# Mutating a minibinder against a multiubiquitin domain-containing protein

The target is a multiubiquitin domain-containing protein from Phenylobacterium sp., possibly just one domain of it.

Target sequence: MTDTATGDAEDLEACVREDRRPREAGPYRVQIGDGLFRFRAIICDDALHTGRSLLELAGLAPVEQHVLFAVLADGLLEEIRLEEALDLREGVEKLLGFRSDRIFRFLIDGHEFHWGGRFLTGATVLNLAKADAAHGVWLRDADGGERRVGPAELIDLSQPGVETFVTRALAE

Starting design, an 83-residue minibinder: SEELIEEALEEAERKVREWLKRKAKRKLGRELSDEEVEEILNEYVERIEYEFEYEGKRYVAFEFKFIFDGRYYRILLIKPISQ

This is the structural model for those sequences.
Amino acid sequence: MTDTATGDAEDLEACVREDRRPREAGPYRVQIGDGLFRFRAIICDDALHTGRSLLELAGLAPVEQHVLFAVLADGLLEEIRLEEALDLREGVEKLLGFRSDRIFRFLIDGHEFHWGGRFLTGATVLNLAKADAAHGVWLRDADGGERRVGPAELIDLSQPGVETFVTRALAE
Amino acid sequence: SEELIEEALEEAERKVREWLKRKAKRKLGRELSDEEVEEILNEYVERIEYEFEYEGKRYVAFEFKFIFDGRYYRILLIKPISQ
Repeated sequence: MTDTATGDAEDLEACVREDRRPREAGPYRVQIGDGLFRFRAIICDDALHTGRSLLELAGLAPVEQHVLFAVLADGLLEEIRLEEALDLREGVEKLLGFRSDRIFRFLIDGHEFHWGGRFLTGATVLNLAKADAAHGVWLRDADGGERRVGPAELIDLSQPGVETFVTRALAE
Repeated sequence: SEELIEEALEEAERKVREWLKRKAKRKLGRELSDEEVEEILNEYVERIEYEFEYEGKRYVAFEFKFIFDGRYYRILLIKPISQ
């Protein structure tokens, strides 16, 4: 067996430059830049990652206060959310990871969170609350009323006020 | 100039449509029609255009925010607009 070293990794920039699909198995060499576009390589053993796992590999902490973009082969930048999956073999040239210029506050079950993204899903709220799929998410209004938030529903954190979420078991 | 910004906008819109078709092929296993693409993009949550300077050069950014297949996407194109 040939040892798999960083020099043996599939270079994603080279794949894009050569207009070819990366090999099916890792490791992959991926460049990640910061807010000053200073790039460095990270080595990803697998093709499938989340925004969280890529930020963790890059040492960008706290990950919840960073924004990650994939620079795609066609020149577009796609924001990759913390819970969102990214396949490094699907036209990714490189990454940009930098601290968000806005940090939003919200409450989940009375605990304060800080978040770098403008939008939050109900699924992310459950994840942050460490609640399983048997729980639902409610958004509390100023009158003490509550409405159900769907797992894929987007909550815009840029609205006035501090969003207050409650998690509860769905049924007994 | 206005010509450069307009050219960049045309490029941005073309690329976002192409991206959406590729994304749909990967996620849904089929190709979207042009009509389906336009329907999705007409449900923009937000479309933003702004200019900025970085290291003495001017740029324009086009930002597209929309929902596809129950998920939120944020896609950008950034182009220089120098003389």

The binder's third strand pairs with a target strand, its Arg74 and Leu76 making backbone hydrogen bonds to target Glu79 and Leu77. Alongside, the binder's first helix lays Lys15 and Trp19 against target Leu76, while its Arg22, Lys23 and Arg26 form salt bridges with target Asp74, Glu78 and Glu90, respectively.

Every structure and binding outcome here is computed, and none is measured. Each design is built from the incumbent, the best design so far, and compared with it.

## 1. Binder Glu46 and Leu76

This design puts lysine in place of Glu46, which forms a salt bridge with target Arg118, and phenylalanine in place of Leu76, which rests against target Phe69.

The two mutations are predicted to compromise affinity severely and are dropped. Lys46 finds no stable partner. Phe76 keeps the backbone pairing and touches both Phe69 and Leu77 of the target. Charge reversal near Arg118 or extra bulk at position 76 could be responsible, but the design cannot separate them.

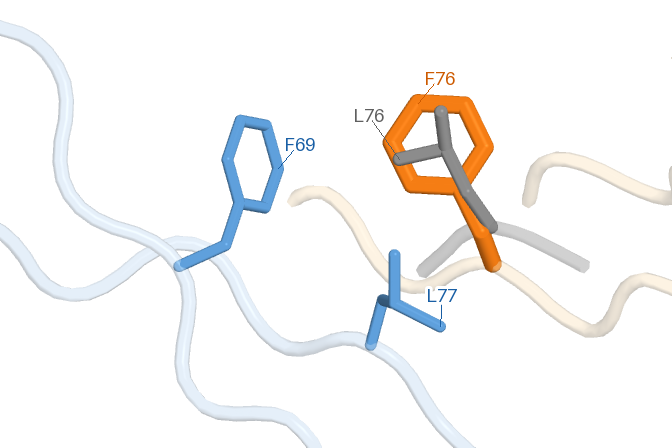
Phenylalanine in place of binder Leu76 beside target Phe69 and Leu77, with the old side chain gray, the new one orange and target residues blue. The close-ups each come from a single predicted structure, whose polar contacts are dashed; some don't hold up in repeat predictions, and the text doesn't count them.

## 2. Binder Lys15

The mutation is leucine in place of Lys15, a helix residue that touches target Leu76 and hydrogen-bonds to the backbone of target Asp74.

It leaves the binder's modelled hold looser than the incumbent's, so lysine stays. Leucine touches both target residues, but the pose shifts. Its side chain cannot donate a hydrogen bond, which probably accounts for the loss.

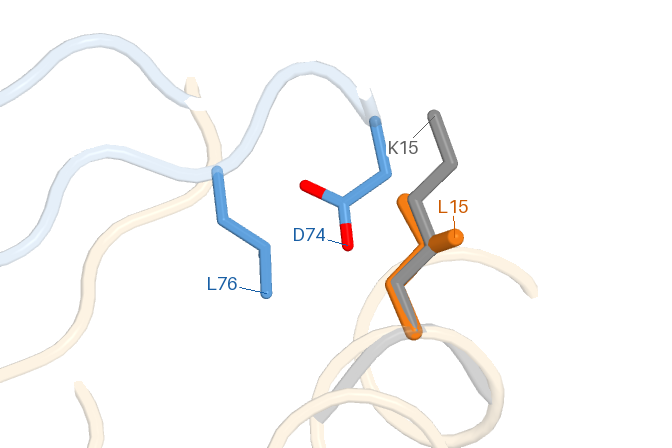
Leucine in place of binder Lys15 near target Asp74 and Leu76, with the old binder overlaid on the new pose.

## 3. Binder Arg74

This design has histidine in place of Arg74, which meets target Glu79 through both backbone pairing and a salt bridge.

The mutation is predicted to be neutral for binding and is not adopted. Histidine keeps the pairing, hydrogen-bonds to Glu79 and touches target Phe69. These contacts appear to make up for the salt bridge.

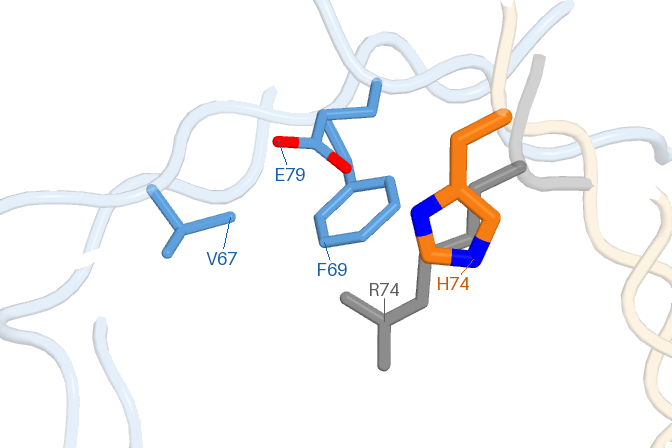
Histidine in place of binder Arg74, with target Val67, Phe69 and Glu79.

## 4. Binder Arg26

The mutation is phenylalanine in place of Arg26, the helix residue paired with target Glu90.

It sharply compromises predicted affinity, and arginine stays. The pose shifts, with the ring lying among target Val16, Asp19, Arg20, Arg21, Glu90 and Gly91. Besides the Glu90 salt bridge, the binder loses the links from its Trp19 to target Glu78 and its Arg22 to target Asp74. The new packing seems a poor trade for these polar contacts.

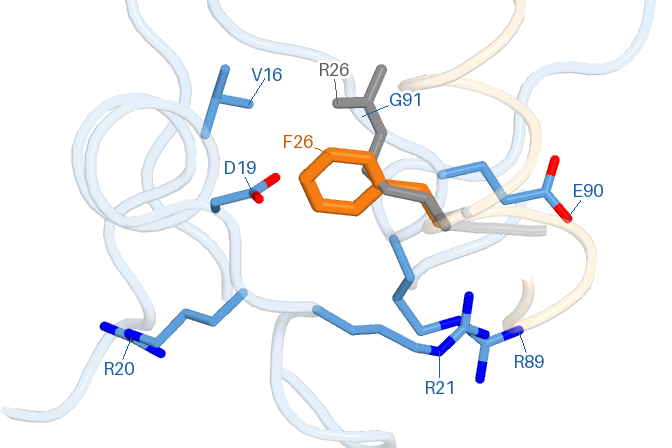
Phenylalanine in place of binder Arg26 near target Val16, Asp19, Arg20, Arg21 and Glu90, with the old binder overlaid on the new pose.

## 5. Binder Glu46 and Arg74

This design combines histidine in place of Glu46 with methionine in place of Arg74. The old residues form salt bridges with target Arg118 and Glu79, respectively.

The pair leaves the predicted hold far looser, and neither is kept. The complex has no reliable placement, so new contacts cannot be read. Removing both charges may be too much, though each mutation's share is unknown.

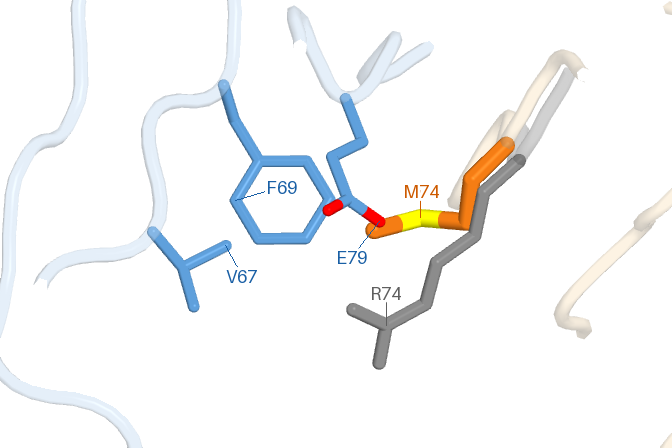
Methionine in place of binder Arg74 near target Val67, Phe69 and Glu79, with the variant overlaid on the earlier pose.

## 6. Binder Tyr72

The mutation is glutamate in place of Tyr72, a third-strand residue that touches target Phe119 and Leu154 and makes a backbone hydrogen bond to target Arg81.

It is computed to be neutral for binding, and the incumbent stands. Glutamate keeps the hydrogen bond and adds a salt bridge to Arg81, perhaps offsetting the lost ring contacts. The pose shifts and binder Glu46 parts from target Arg118, suggesting that this pair is dispensable.

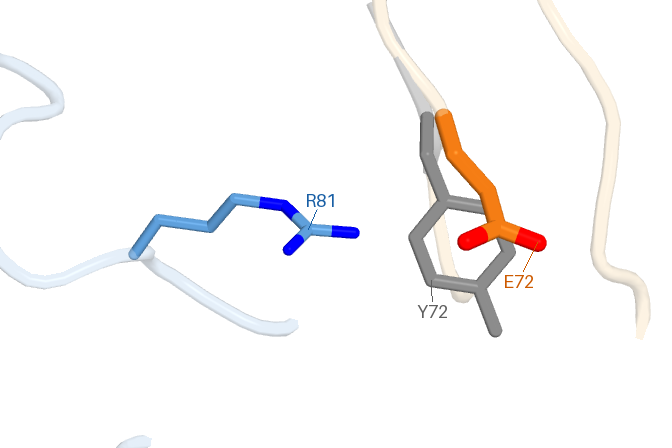
Glutamate in place of binder Tyr72 beside target Arg81, with the old binder overlaid on the new pose.

## 7. Binder Arg74

The single mutation is leucine in place of Arg74, the strand partner of target Glu79.

It greatly compromises predicted affinity and is discarded. As in the methionine design, the binder's placement is uncertain. Arginine and histidine can both hydrogen-bond to the Glu79 side chain, whereas leucine and methionine are nonpolar, so this position probably needs a polar donor.

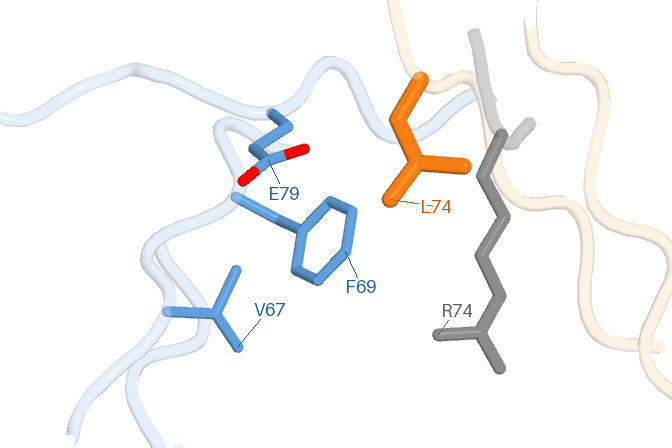
Leucine in place of binder Arg74, with target Val67, Phe69 and Glu79.

## 8. Binder Tyr54

This design has isoleucine in place of Tyr54, a first-strand residue lying against target Phe37.

The mutation leaves the modelled hold tighter, and this design becomes the incumbent. Isoleucine touches both Leu36 and Phe37 of the target. The pose shifts, bringing binder Phe52 and Tyr59 against Phe37 and pairing binder Glu55 with target Arg38, while contacts with target Arg118 and Leu154 fall away. The smaller, branched side chain may let a hydrophobic cluster close around Phe37.

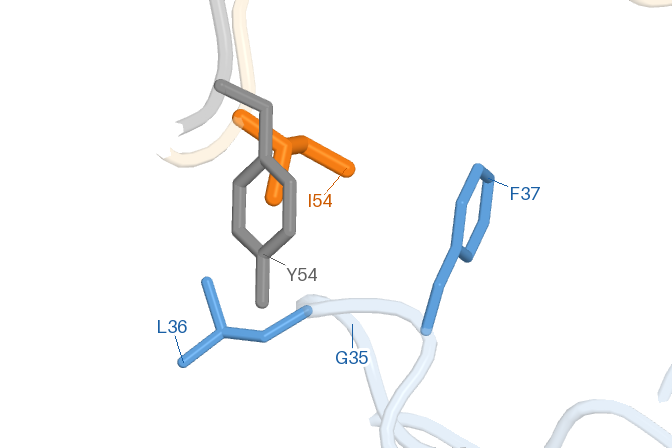
Isoleucine in place of binder Tyr54, with target Gly35, Leu36 and Phe37.

## 9. Binder Phe52

The mutation is methionine in place of Phe52, which now rests against target Phe37.

It is predicted to be unfavorable for binding, so phenylalanine stays. Methionine leaves Phe37 and only grazes target Trp115 and Gly116. A flexible chain probably cannot match the broad contact between two aromatic rings.

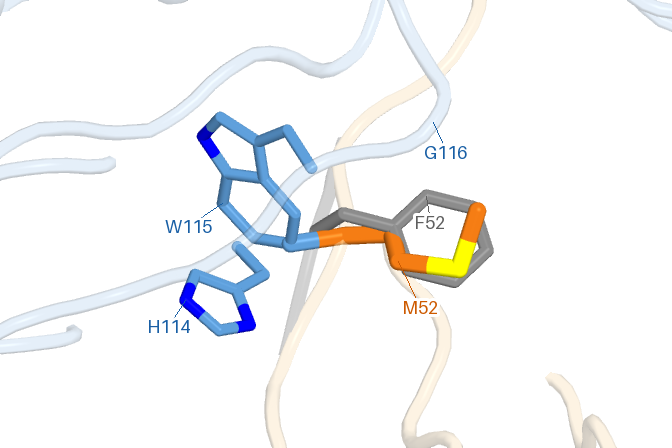
Methionine in place of binder Phe52 near target His114, Trp115 and Gly116, with the old binder overlaid on the new pose.

## 10. Binder Arg22

This design puts lysine in place of Arg22, the helix residue bridging to target Asp74.

The mutation spares predicted affinity but is not carried forward. Lysine keeps the charge without making a lasting contact, so this particular salt bridge seems to contribute little.

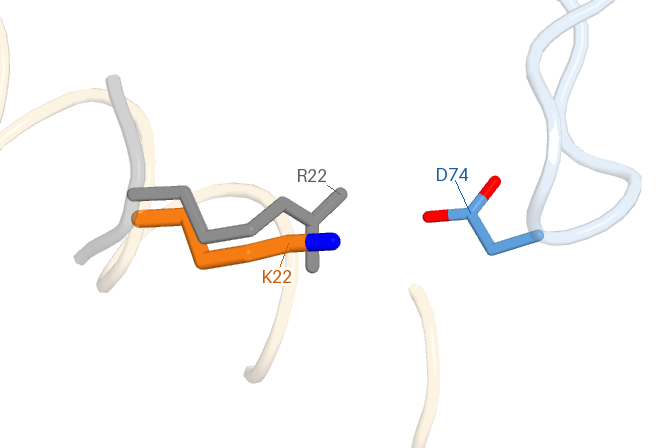
Lysine in place of binder Arg22, with target Asp74.

## 11. Binder Lys15 and Ile54

Here leucine in place of Lys15 accompanies glutamine in place of Ile54. The lysine contacts target Asp74 and Leu76, and the isoleucine target Leu36 and Phe37.

Together they leave the computed hold much looser, and both are dropped. Leu15 again lacks the hydrogen bond. Gln54 touches Leu36 and hydrogen-bonds to the backbone of target Gly35, but the pose shifts and binder positions 52, 54 and 59 all lose Phe37. A polar residue may disrupt that cluster, although Leu15, already unfavorable in design 2, could share the blame.

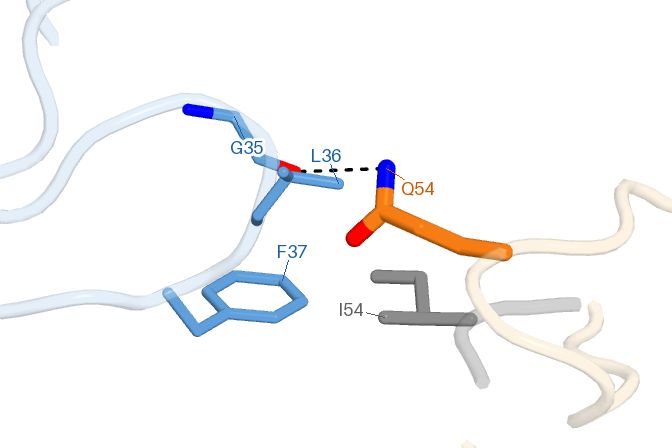
Glutamine in place of binder Ile54, with target Gly35, Leu36 and Phe37.

## 12. Binder Arg71

The mutation is alanine in place of Arg71, a third-strand residue that forms a salt bridge with target Glu84 in the incumbent.

It is predicted to be neutral for binding, and arginine is retained. Alanine makes no persistent contact. The bridge may be worth little because water competes for both charges.

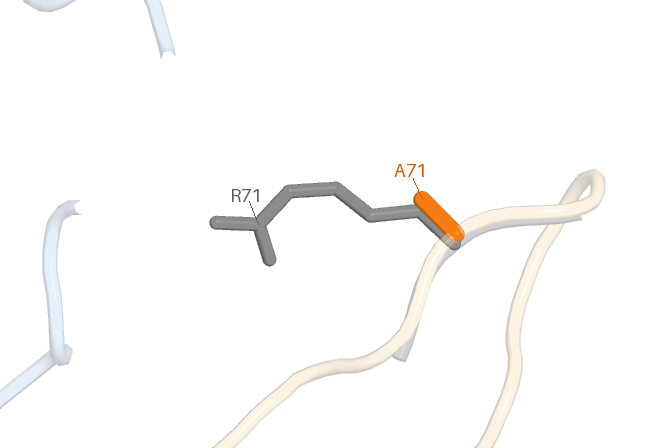
Alanine in place of binder Arg71, with the old binder overlaid on the new pose and no target residue close enough to draw.

## 13. Binder Trp19 and Leu76

This design pairs phenylalanine in place of Trp19 with isoleucine in place of Leu76. The tryptophan touches target Leu76 and hydrogen-bonds to target Glu78, while the binder's leucine meets target Phe69.

The mutations boost predicted affinity, and both enter the new incumbent. Phe19 gives up the hydrogen bond but touches target Leu72 as well as Leu76 and Glu78. Ile76 keeps the leucine's contacts, and binder Arg71 gains a salt bridge to Glu78. The smaller ring may fit the leucine patch better, and isoleucine generally suits strands, but neither mutation is tested alone.

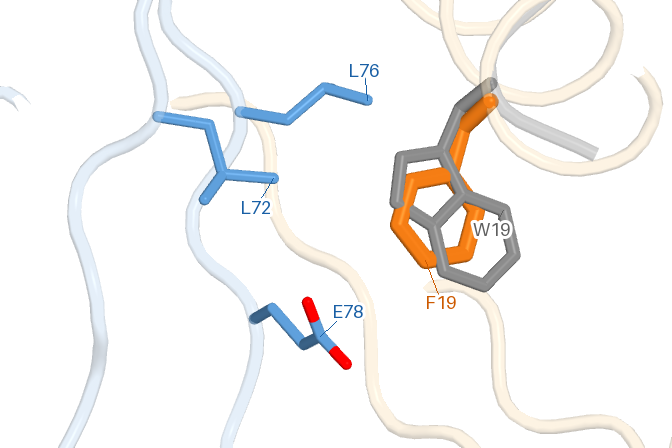
Phenylalanine in place of binder Trp19 near target Leu72, Leu76 and Glu78, with the old binder overlaid on the new pose.

## 14. Binder Leu9

The mutation is arginine in place of Leu9, a helix residue with no regular target contact.

It leaves the predicted hold about as it was and is not adopted. Arginine makes no lasting contact either, which fits a position outside the interface.

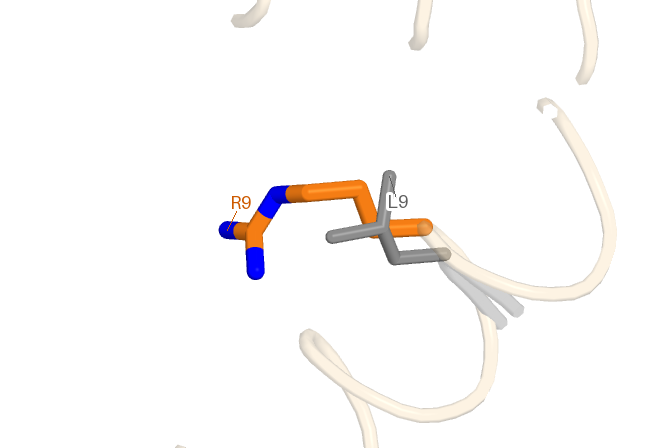
Arginine in place of binder Leu9, with no target residue close enough to draw.

## 15. Binder Glu53

This design has tryptophan in place of Glu53, a first-strand residue that in the incumbent touches target Trp115 and hydrogen-bonds to target Thr124.

The mutation is computed to be unfavorable for binding, so glutamate stays. Tryptophan finds no stable partner. Binder Tyr50 also loses target Ile103 and Gly116, and binder Glu51 loses its packing against Trp115. The bulky ring may keep this strand from settling.

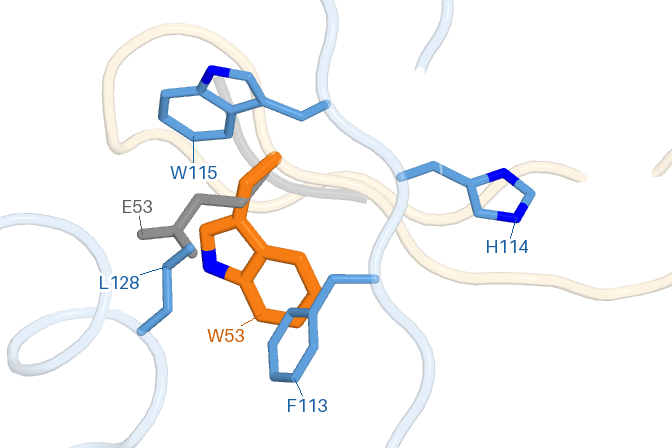
Tryptophan in place of binder Glu53 near target Phe113, His114, Trp115 and Leu128, with the old binder overlaid on the new pose.

## 16. Binder Ile48 and Glu51

The mutations are arginine in place of Ile48, which touches target Ile103, and glutamine in place of Glu51, which touches target Trp115 and makes backbone hydrogen bonds with target His114 and Gly116.

The pair spares predicted affinity, and the incumbent stands. Neither new residue holds a target contact, and binder Tyr50 and Glu53 lose His114 and Trp115, respectively. The contacts do not explain why these losses cost so little.

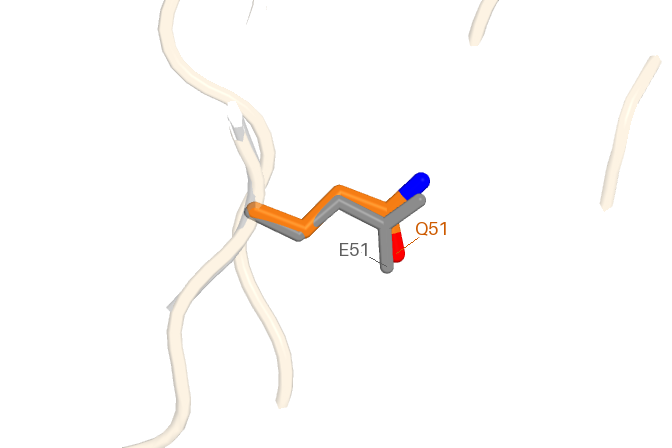
Glutamine in place of binder Glu51, with the old binder overlaid on the new pose and no target residue close enough to draw.

## What the target wants

The best overall is design 13, carrying isoleucine in place of Tyr54, phenylalanine in place of Trp19 and isoleucine in place of Leu76. It is predicted to bind far better than the start, with a confidently modelled interface.

Final sequence: SEELIEEALEEAERKVREFLKRKAKRKLGRELSDEEVEEILNEYVERIEYEFEIEGKRYVAFEFKFIFDGRYYRIILIKPISQ

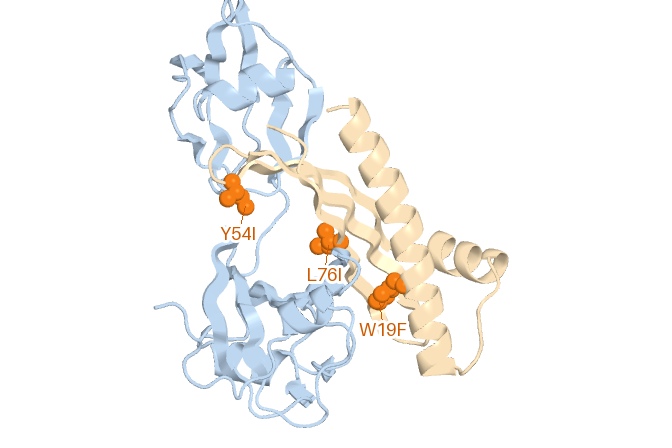
The final complex, with the target pale blue, the binder pale orange and side chains that differ from the start as orange spheres.

The predictions favor a binder strand paired with target Leu77 and Glu79, with arginine or histidine at binder position 74 to engage Glu79. On the helix, they favor Lys15 for the backbone of target Asp74 and Arg26 for target Glu90. Binder Phe19 and Ile76 are favored as a pair, facing the target's Leu72, Leu76 and Phe69. Around target Phe37, the preferred arrangement is a compact hydrophobic residue at binder position 54, supported by an aromatic Phe52, with Glu53 reaching target Thr124.

Binder positions 9, 22, 71 and 72 tolerate the mutations tried, as do 48 and 51 together. The predictions argue against nonpolar replacements at 15, 26 and 74, methionine at 52 and tryptophan at 53. Glutamine at 54, phenylalanine at 76 and lysine or histidine at 46 are also suspect, though each appears only alongside another mutation.